Side-chain replacements in a nanobody against a bacterial NAD-binding protein

The target was a bacterial NAD-binding protein, possibly a single domain of it: MVKLSGNFLIASVIESLGEAMALAEKGGIDRHQYLDILTSTLFGAPIYKTYGALIAERKFQPAGFAAPLGQKDIRLVLAAAEALQVPLPLASLLRDRFLSLLAHGGEELDWSAIGDLPGRDAGLDTITSASSHGFLSARENAR

The starting nanobody, numbered sequentially along its chain, was: QVQLQESGGGLVQPGGSLRLSCAASGTILSDVIMGWYRQAPGKERELVASILFNGDGNYAESVEGRFTISRDNVKNTLYLQMNSLKPEDTAMYYCRDVASDSWGQGTQVTVSS

Modelled complex:
Amino acid sequence: MVKLSGNFLIASVIESLGEAMALAEKGGIDRHQYLDILTSTLFGAPIYKTYGALIAERKFQPAGFAAPLGQKDIRLVLAAAEALQVPLPLASLLRDRFLSLLAHGGEELDWSAIGDLPGRDAGLDTITSASSHGFLSARENAR
Amino acid sequence: QVQLQESGGGLVQPGGSLRLSCAASGTILSDVIMGWYRQAPGKERELVASILFNGDGNYAESVEGRFTISRDNVKNTLYLQMNSLKPEDTAMYYCRDVASDSWGQGTQVTVSS
């Protein structure tokens, strides 16, 4: 339970960072500068620095924790939540994020790649876009 | 500046064991996600095991149950305990700090019958 709920919290941070960066970028703020401001002020914990950097740089390969493993953990936490009658609306959102990522061929990506999906939803150019070469194009552009 | 140095590789018979070490400087292992990766001749580099902030270890299917990732926060050293080694485990093994994309030089593991 502690391991599973901890991984749910990490995935929740990834999601919120992805959403915040997409909002900032659509507002005209460079996402690397945005992350620097966050992590030098209130959000200096290692989890924000690590996953913020991966999302900002779009550096999802090689994976440190593969997306299918993250999907499994979210499925398990939702099953436990149902058995205990604990509503987890955020875990339901994360379930759909992993489904979307994997449907677009993200099996070899680090699970932080779900943090790229908010930008896609907002019309930004991301590695998860509908392009058949989206993942390769994102790596080439991330230089 | 993150620096990583692997050691503990060598030649071993099938069914044998090795323990790999990765000494780290310029980073605090409890603050980062670390991983062990391997590259066999003619193949792409693949994730073998990773360790999350909470010490949770994650493994490739091909090594699950045989390999154990761990860290010693006092020595700032990452470990990979490899048991029941198979010829398919022959590769150059690398440790990596995921956030900084920093890699060690690698240590060779050879499992020959």
């Amino acid at each position: 339970m502690v391991k599973l709920s901890g991984n749910f919290l990490i995935a929740s941070v990834i999601e919120s960072l992805g959403e915040a960066m997409a909002l900032a970028e659509k507002g005209g703020i460079d996402r690397h500068q945005y992350l620097d401001i966050l992590t030098s002020t209130l959000f200096g914990a290692p989890i924000y620095k690590t996953y913020g950097a991966l999302i900002a740089e779009r550096k999802f390969q090689p994976a440190g924790f593969a997306a299918p493993l993250g999907q499994k953990d979210i499925r398990l936490v939702l099953a436990a939540a149902e058995a205990l009658q604990v509503p987890l609306p955020l875990a339901s959102l994360l379930r759909d994020r992993f489904l979307s990522l994997l449907a677009h061929g993200g099996e070899e990506l680090d699970w932080s790649a779900i943090g790229d999906l908010p930008g896609r939803d907002a019309g930004l150019d991301t590695i998860t876009s509908a392009s058949s070469h989206g993942f390769l194009s994102a790596r080439e552009n991330a230089r | 500046q993150v620096q990583l140095q692997e050691s503990g590789g060598g030649l071993v018979q099938p069914g044998g064991s090795l323990r790999l070490s990765c000494a780290a400087s310029g980073t605090i292992l409890s603050d980062v996600i670390m991983g062990w990766y391997r590259q066999a001749p003619g193949k792409e580099r693949e994730l073998v095991a990773s360790i999350l902030f909470n010490g949770d270890g994650n493994y490739a299917e091909s090594v699950e149950g045989r390999f154990t990732i761990s860290r010693d926060n006092v020595k700032n050293t990452l470990y990979l305990q490899m048991n029941s080694l198979k010829p398919e485990d022959t590769a150059m093994y690398y440790c990596r700090d995921v956030a900084s994309d920093s890699w060690g030089q690698g240590t060779q593991v050879t499992v020959s019958s």

All structures and effects on binding here are computed judgements of a modelled interface, not measurements.

Trial 1 made A99G in CDR3. Once it was adopted, the binder was predicted to hold the target more tightly. Ala99 had packed against target Thr50, whereas Gly99 only grazed target Thr50, Ala53 and Leu54. Removing the methyl group may have let the loop settle more comfortably against this helix. The variant became the parent.

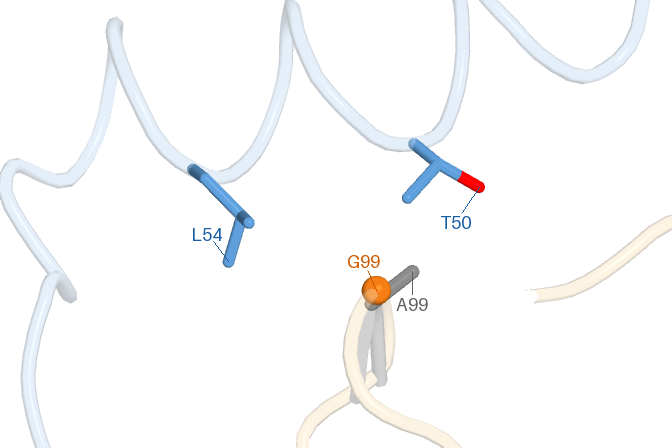
A99G near target Thr50 and Leu54, with the old side chain in gray, the new one in orange and target residues in blue. In every panel, a dashed line is a polar contact in that particular model; only those that persist from model to model count as bonds in the text.

Trial 2 compared D31Q, in CDR1, with the parent, and predicted binding was about equivalent. Aspartate and glutamine both rested on target Pro46, so the contact seemed not to need a negative charge. The parent was kept.

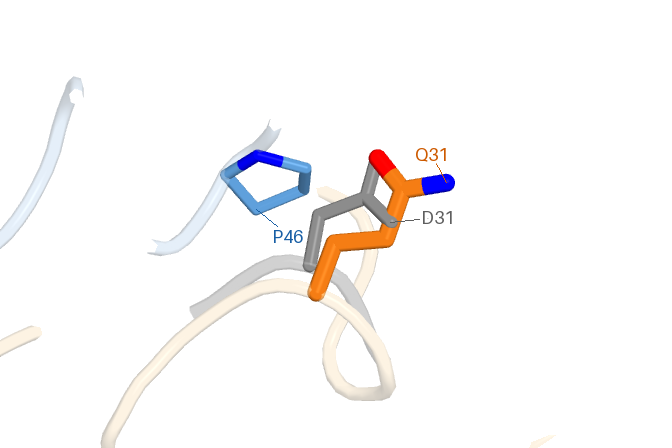
D31Q beside target Pro46.

Trial 3 made I33L+G99Y, in CDR1 and CDR3. According to the model, the pair probably lowered affinity. Binder Ile33 had packed against target Thr50 and Tyr51, with Gly99 close to the same helix, but the variant could not be placed reliably. A tyrosine ring may have crowded a spot that suited glycine, although the reshaped side chain at 33 could also have contributed. Neither replacement was kept.

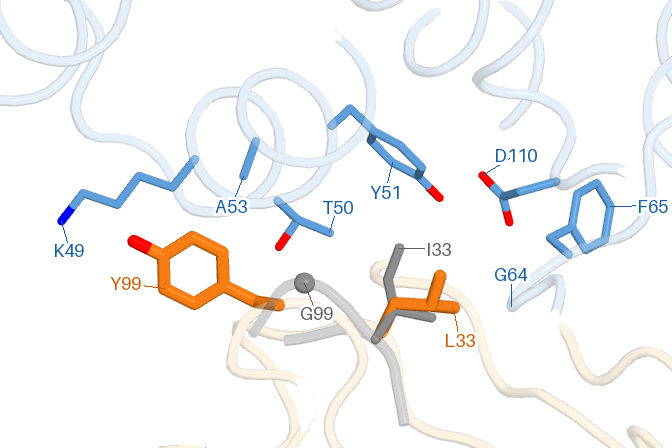
I33L+G99Y, with target Thr50, Tyr51 and Ala53 among the residues drawn.

Trial 4 made R96E in CDR3. With this replacement, interaction with the target was predicted to be strongly disfavoured. Binder Arg96 had packed on target Pro62 and hydrogen-bonded to its backbone, and without it no dependable binding arrangement emerged. Glutamate is shorter, oppositely charged and unable to donate a hydrogen bond to a backbone carbonyl, which probably cost the binder an anchor on this loop. Arg96 stayed.

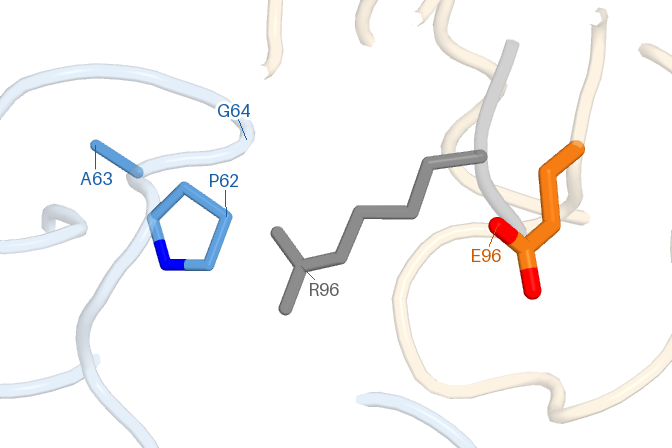
R96E beside target Pro62, Ala63 and Gly64.

Trial 5 combined S50D in CDR2 with G99Y+D101Q in CDR3. With these in place, the binder was expected to bind far more loosely. In the parent, binder Ser50 hydrogen-bonded to the backbone of target Gly64, and binder Asp101 formed a salt bridge with target Lys59. The variant, whose position on the target was uncertain, put a charge at the first site, removed one from the second and again added bulk at 99. Any of these could have been responsible, and all were dropped.

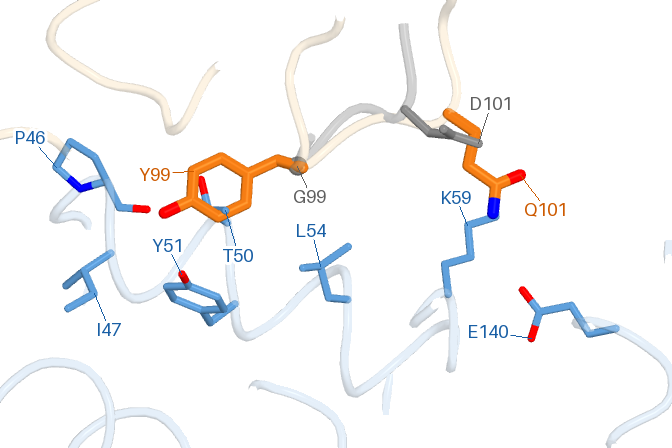
G99Y+D101Q, with the variant laid onto the parent's pose, near target Thr50, Tyr51, Leu54 and Lys59.

Trial 6 set S50D+R96N against the parent, and predicted binding was far weaker. The replacements altered the binder side chains that bonded to the backbone of target Gly64 and Pro62, and the model found no convincing complex. Asparagine can donate hydrogen bonds but lacks arginine's reach, while aspartate may be costly to bury against a backbone. Their separate effects were unresolved, and the parent stood.

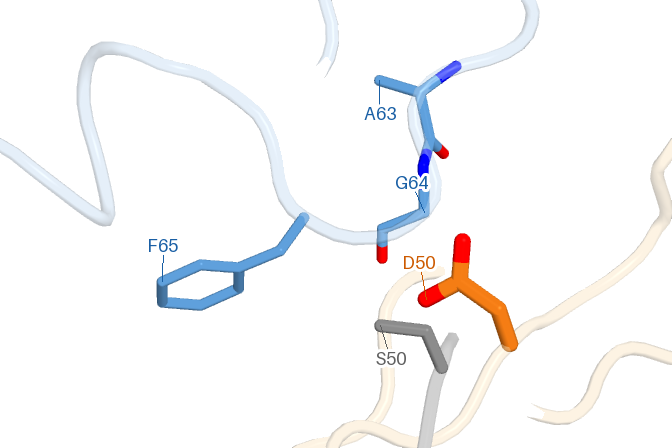
S50D beside target Ala63, Gly64 and Phe65.

Trial 7 made I33V+N54L, in CDR1 and CDR2. The model indicated that the pair probably raised affinity. Binder Val33 only brushed target Thr50 and Tyr51, where isoleucine had packed. Binder Asn54 had hydrogen-bonded to target Asn7, and Leu54 instead lay against target Gly6. A helical glycine leaves an exposed patch that a nonpolar side chain can cover, which may have outweighed the lost bond, though the smaller valine could also have eased the fit. Both replacements passed into the new parent.

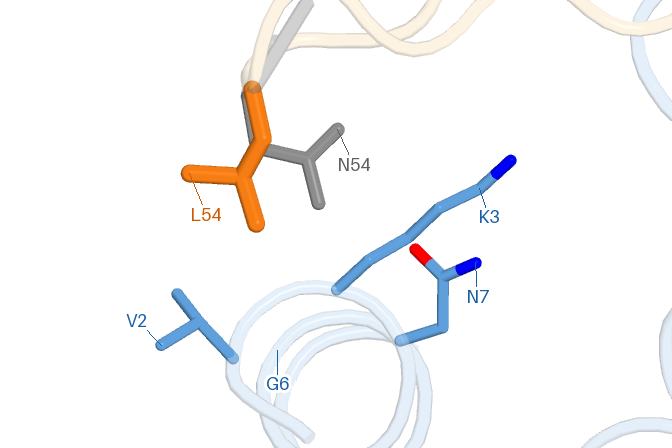
N54L beside target Val2, Lys3, Gly6 and Asn7.

Trial 8 made S50H+L52H+D56E, all in CDR2. For this variant, the interaction was computed to be heavily disfavoured. In the parent, binder Ser50 bonded to target Gly64, binder Leu52 packed on target Phe65, and binder Asp56 lay against target Lys3. The variant had no trustworthy placement. Histidine may have been too large at 50 or too polar at 52, and the longer acid at 56 could not be excluded. The parent was retained.

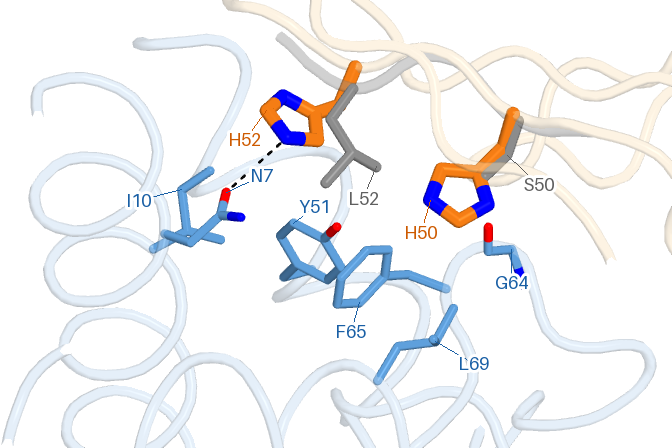
L52H+S50H, with target Tyr51, Gly64 and Phe65 among the residues drawn.

Trial 9 made S50A+F53V+D56E, again in CDR2. Once these were introduced, the modelled binding became much looser. Binder Phe53 had packed across target Pro46, Ile47, Thr50 and Tyr51, a largely nonpolar patch that valine would struggle to cover. Alanine also lacked the hydroxyl with which binder Ser50 reached target Gly64. With no reliable complex, the loss could not be divided among the replacements, and none was kept.

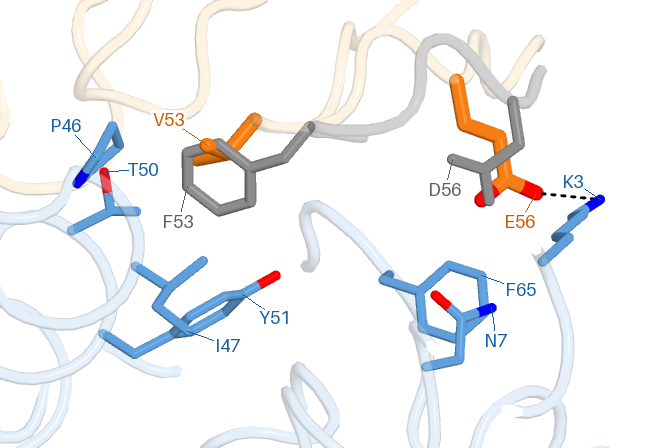
F53V+D56E near target Lys3, Asn7, Pro46, Ile47, Thr50 and Tyr51.

Trial 10 compared F53R alone with the parent, and predicted binding was much weaker. The ring's packing on target Pro46, Ile47, Thr50 and Tyr51 gave way to an uncertain arrangement of the whole binder. Arginine is large, but flexible and charged, so this patch apparently needed nonpolar surface as well as size. Binder Phe53 stayed.

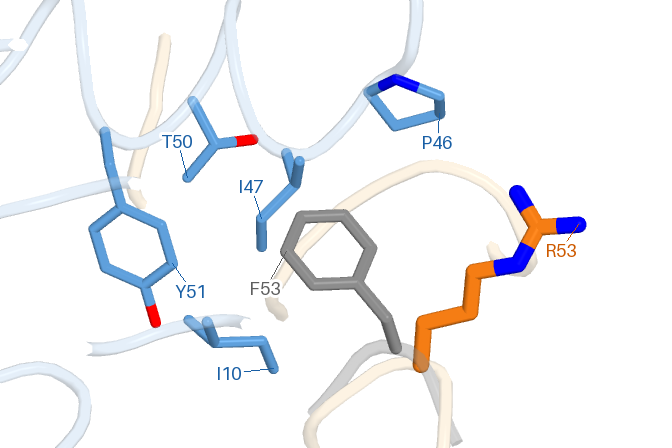
F53R among target Ile10, Pro46, Ile47, Thr50 and Tyr51.

Trial 11 made L54F in CDR2 together with S100T in CDR3. By the model's estimate, L54F+S100T probably left affinity unchanged. Binder Phe54 kept leucine's contact with target Gly6 and also reached target Ile10, while neither serine nor threonine at 100 made steady contact. The site seemed to have room for a ring, but the extra packing brought no evident gain. The parent was kept.

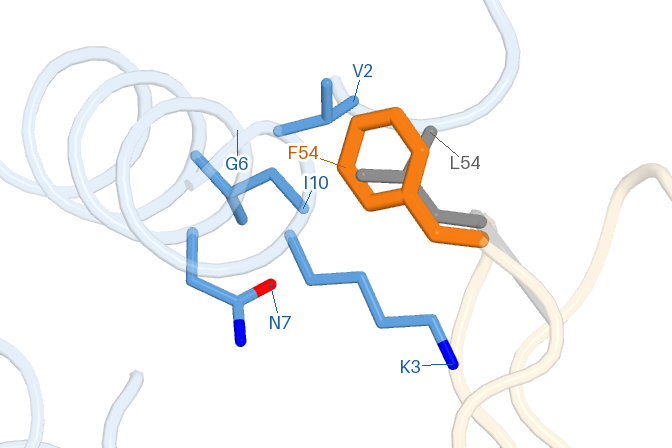
L54F beside target Lys3, Gly6, Asn7 and Ile10.

Trial 12 made L29I in CDR1. Under this replacement, the interaction was predicted to be essentially unaffected. Neither side chain touched the target consistently, so exchanging one isomer for another presumably had little to act on. Binder Leu29 was retained.

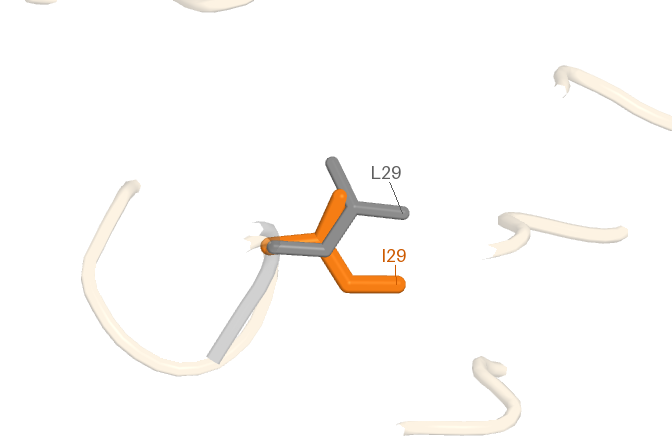
L29I, with no target residue close enough to be drawn.

Trial 13 made G57N+D101Y, in CDR2 and CDR3. Carrying both, the binder was predicted to attach far more loosely. Binder Tyr101 still packed on target Lys59 but lost the salt bridge, and position 57 made no steady contact before or after. Elsewhere, binder Phe53 gained contact with target Ile10, and binder Asp56 came near the like-charged target Asp73. The lost ion pair was a plausible cause, although an effect of Asn57 on loop shape remained possible. The pair was discarded.

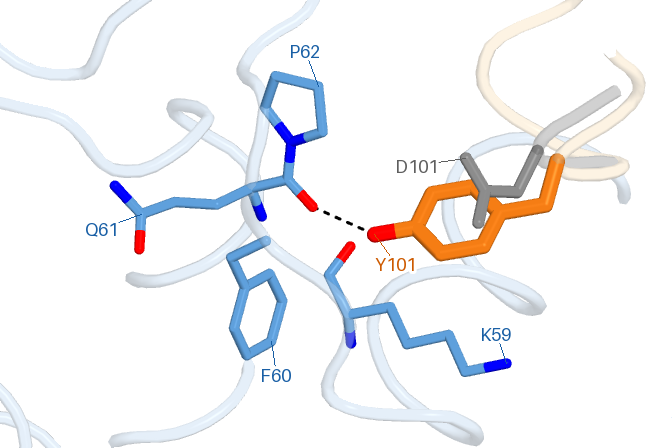
D101Y beside target Lys59, Phe60, Gln61 and Pro62.

Trial 14 weighed I28T, in CDR1, against the parent, and computed binding was much the same. Neither isoleucine nor threonine had lasting contact with the target, which fitted a position indifferent to this change in polarity. The parent did not change.

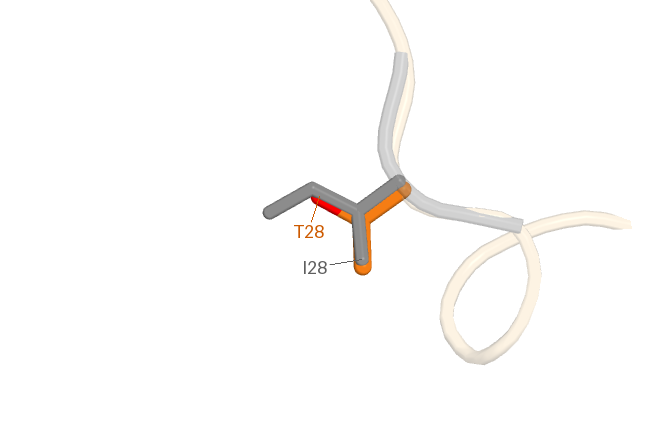
I28T, with no target residue near enough to appear.

Trial 15 made L52W+G57D in CDR2 along with G99R in CDR3. The model suggested that these probably lowered affinity sharply. Binder Leu52 had packed on target Phe65, Gly99 had skimmed the helix bearing target Thr50, and Gly57 had no steady partner. The variant could not be positioned with confidence. Tryptophan and arginine may have overfilled close-fitting sites, though the added charges might also have mattered. None was carried forward.

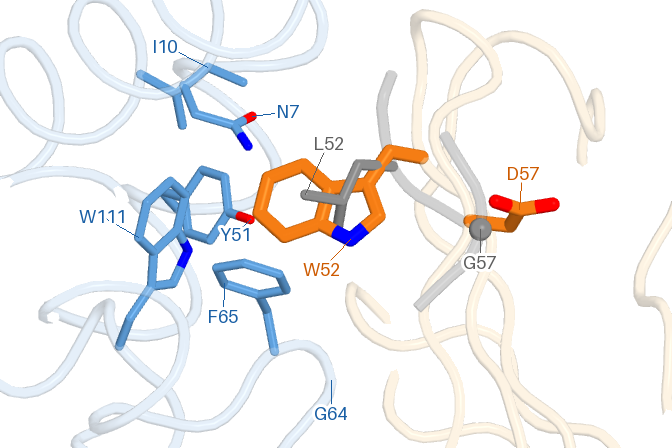
L52W+G57D, with target Asn7, Ile10, Tyr51 and Phe65 among the residues drawn.

Trial 16 made I28T+V32A in CDR1 together with G57T in CDR2. With this combination, interaction with the target was predicted to be favoured. Binder Val32 had grazed target Thr50, whereas Ala32, Thr28 and Thr57 made no steady contact. The contacts did not explain the gain. Since I28T alone had been neutral, an indirect effect on loop shape from position 32 or 57 seemed plausible. Binder Asp56 again approached target Asp73, so that proximity was evidently tolerable and unlikely by itself to explain trial 13. This variant became the parent.

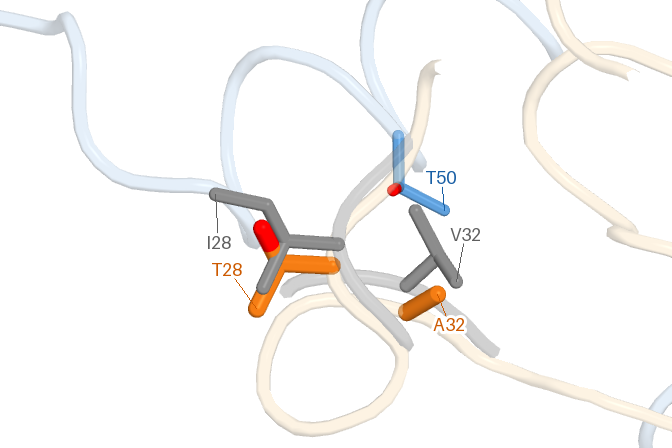
V32A+I28T, with target Thr50 drawn.

Trial 17 made L54E+R96I, in CDR2 and CDR3. Once they were made, the binder was expected to bind much more loosely. Glutamate put a charge where binder Leu54 had covered target Gly6, and isoleucine could not reproduce the hydrogen bond from binder Arg96 to target Pro62. No credible complex resulted. The loss matched the earlier trials that removed Arg96, so it said little about Glu54 itself. The parent was kept.

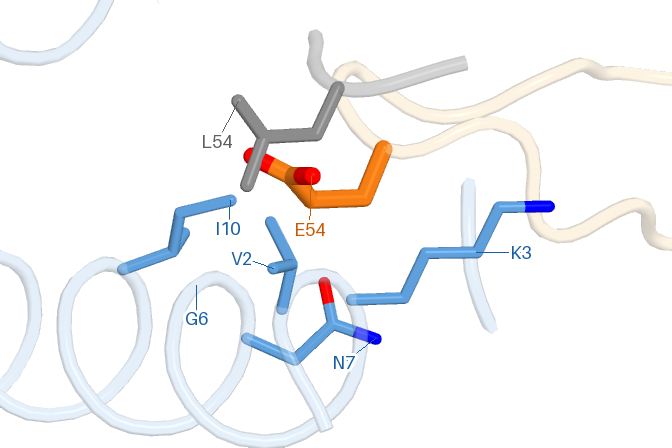
L54E beside target Val2, Lys3, Gly6 and Asn7.

Trial 18 compared F53I+L54Y+D56Y, all in CDR2, with the parent, and predicted binding was far weaker. Binder Ile53 kept target Pro46 and Ile47 but lost the ring's contacts with target Ile10, Thr50 and Tyr51. Binder Tyr54 packed on target Ile10 instead of Gly6. Binder Tyr56 still lay against target Lys3 and removed the like-charge pairing with target Asp73, but gave up a hydrogen bond to target Asn7. Reduced coverage at 53 fitted the earlier trials there, although it was not isolated. The parent stood.

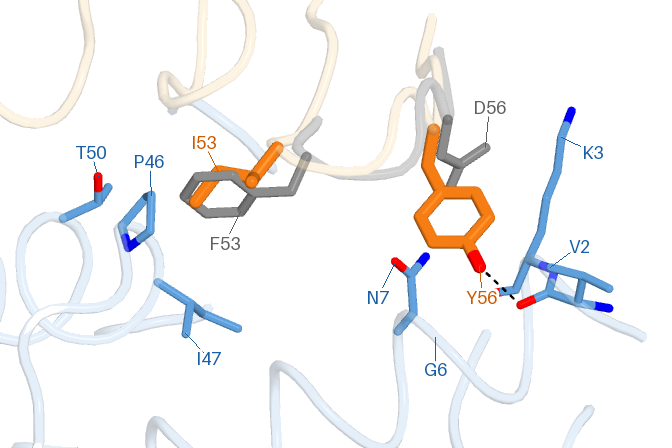
F53I+D56Y near target Lys3, Asn7, Pro46, Ile47 and Thr50.

The best design was the variant from trial 16, carrying I28T+V32A+I33V+N54L+G57T+A99G. It was predicted to bind far better than the start, with moderate confidence in its modelled interface.

Its sequence was: QVQLQESGGGLVQPGGSLRLSCAASGTTLSDAVMGWYRQAPGKERELVASILFLGDTNYAESVEGRFTISRDNVKNTLYLQMNSLKPEDTAMYYCRDVGSDSWGQGTQVTVSS

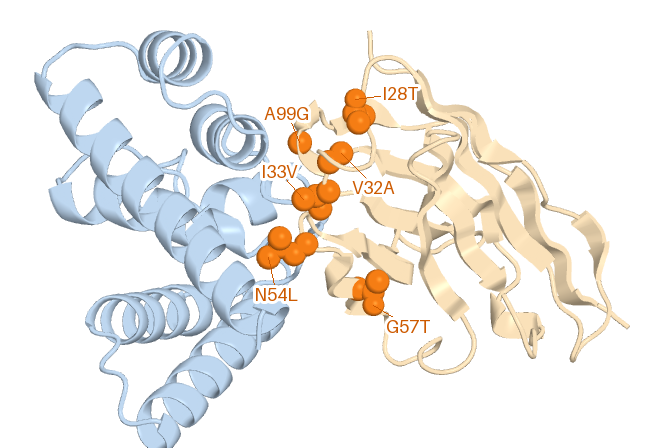
The whole final complex, with the target in pale blue, the binder in pale orange and side chains that differ from the start as orange spheres.

Against this target, the predictions favoured a nonpolar ring at binder position 53, spanning target Ile10, Pro46, Ile47, Thr50 and Tyr51, and a long hydrogen-bond donor, arginine, at binder position 96 to reach the backbone of target Pro62. These had the firmest support, since a single replacement at either caused a large predicted loss.

The rest of the target loop from Lys59 to Phe65 was held by binder Ser50 and framework Tyr37, bonding to the backbone of Gly64 and Ala63, and by packing from binder Leu52 and Asn58 on Phe65, Val98 on Gly64 and framework Trp103 on Pro62. On evidence from combined replacements only, the predictions favoured a small hydroxyl at binder position 50, a medium nonpolar side chain at 52 and an acid at 101 to pair with target Lys59. They also leaned toward leucine or phenylalanine at 54, over target Gly6, and aspartate at 56, beside target Lys3 and Asn7.

Next to the helix bearing target Thr50, the predictions favoured glycine at binder position 99, and smaller residues at 32 and 33 each came as part of an improved variant. Binder positions 28, 29, 31 and 100 tolerated the modest changes tried. The changes to avoid, by these predictions, were removing Arg96 and charging or shrinking Phe53, and more tentatively adding bulk at 99, replacing Ser50 or Leu52, or giving up the salt bridge at 101.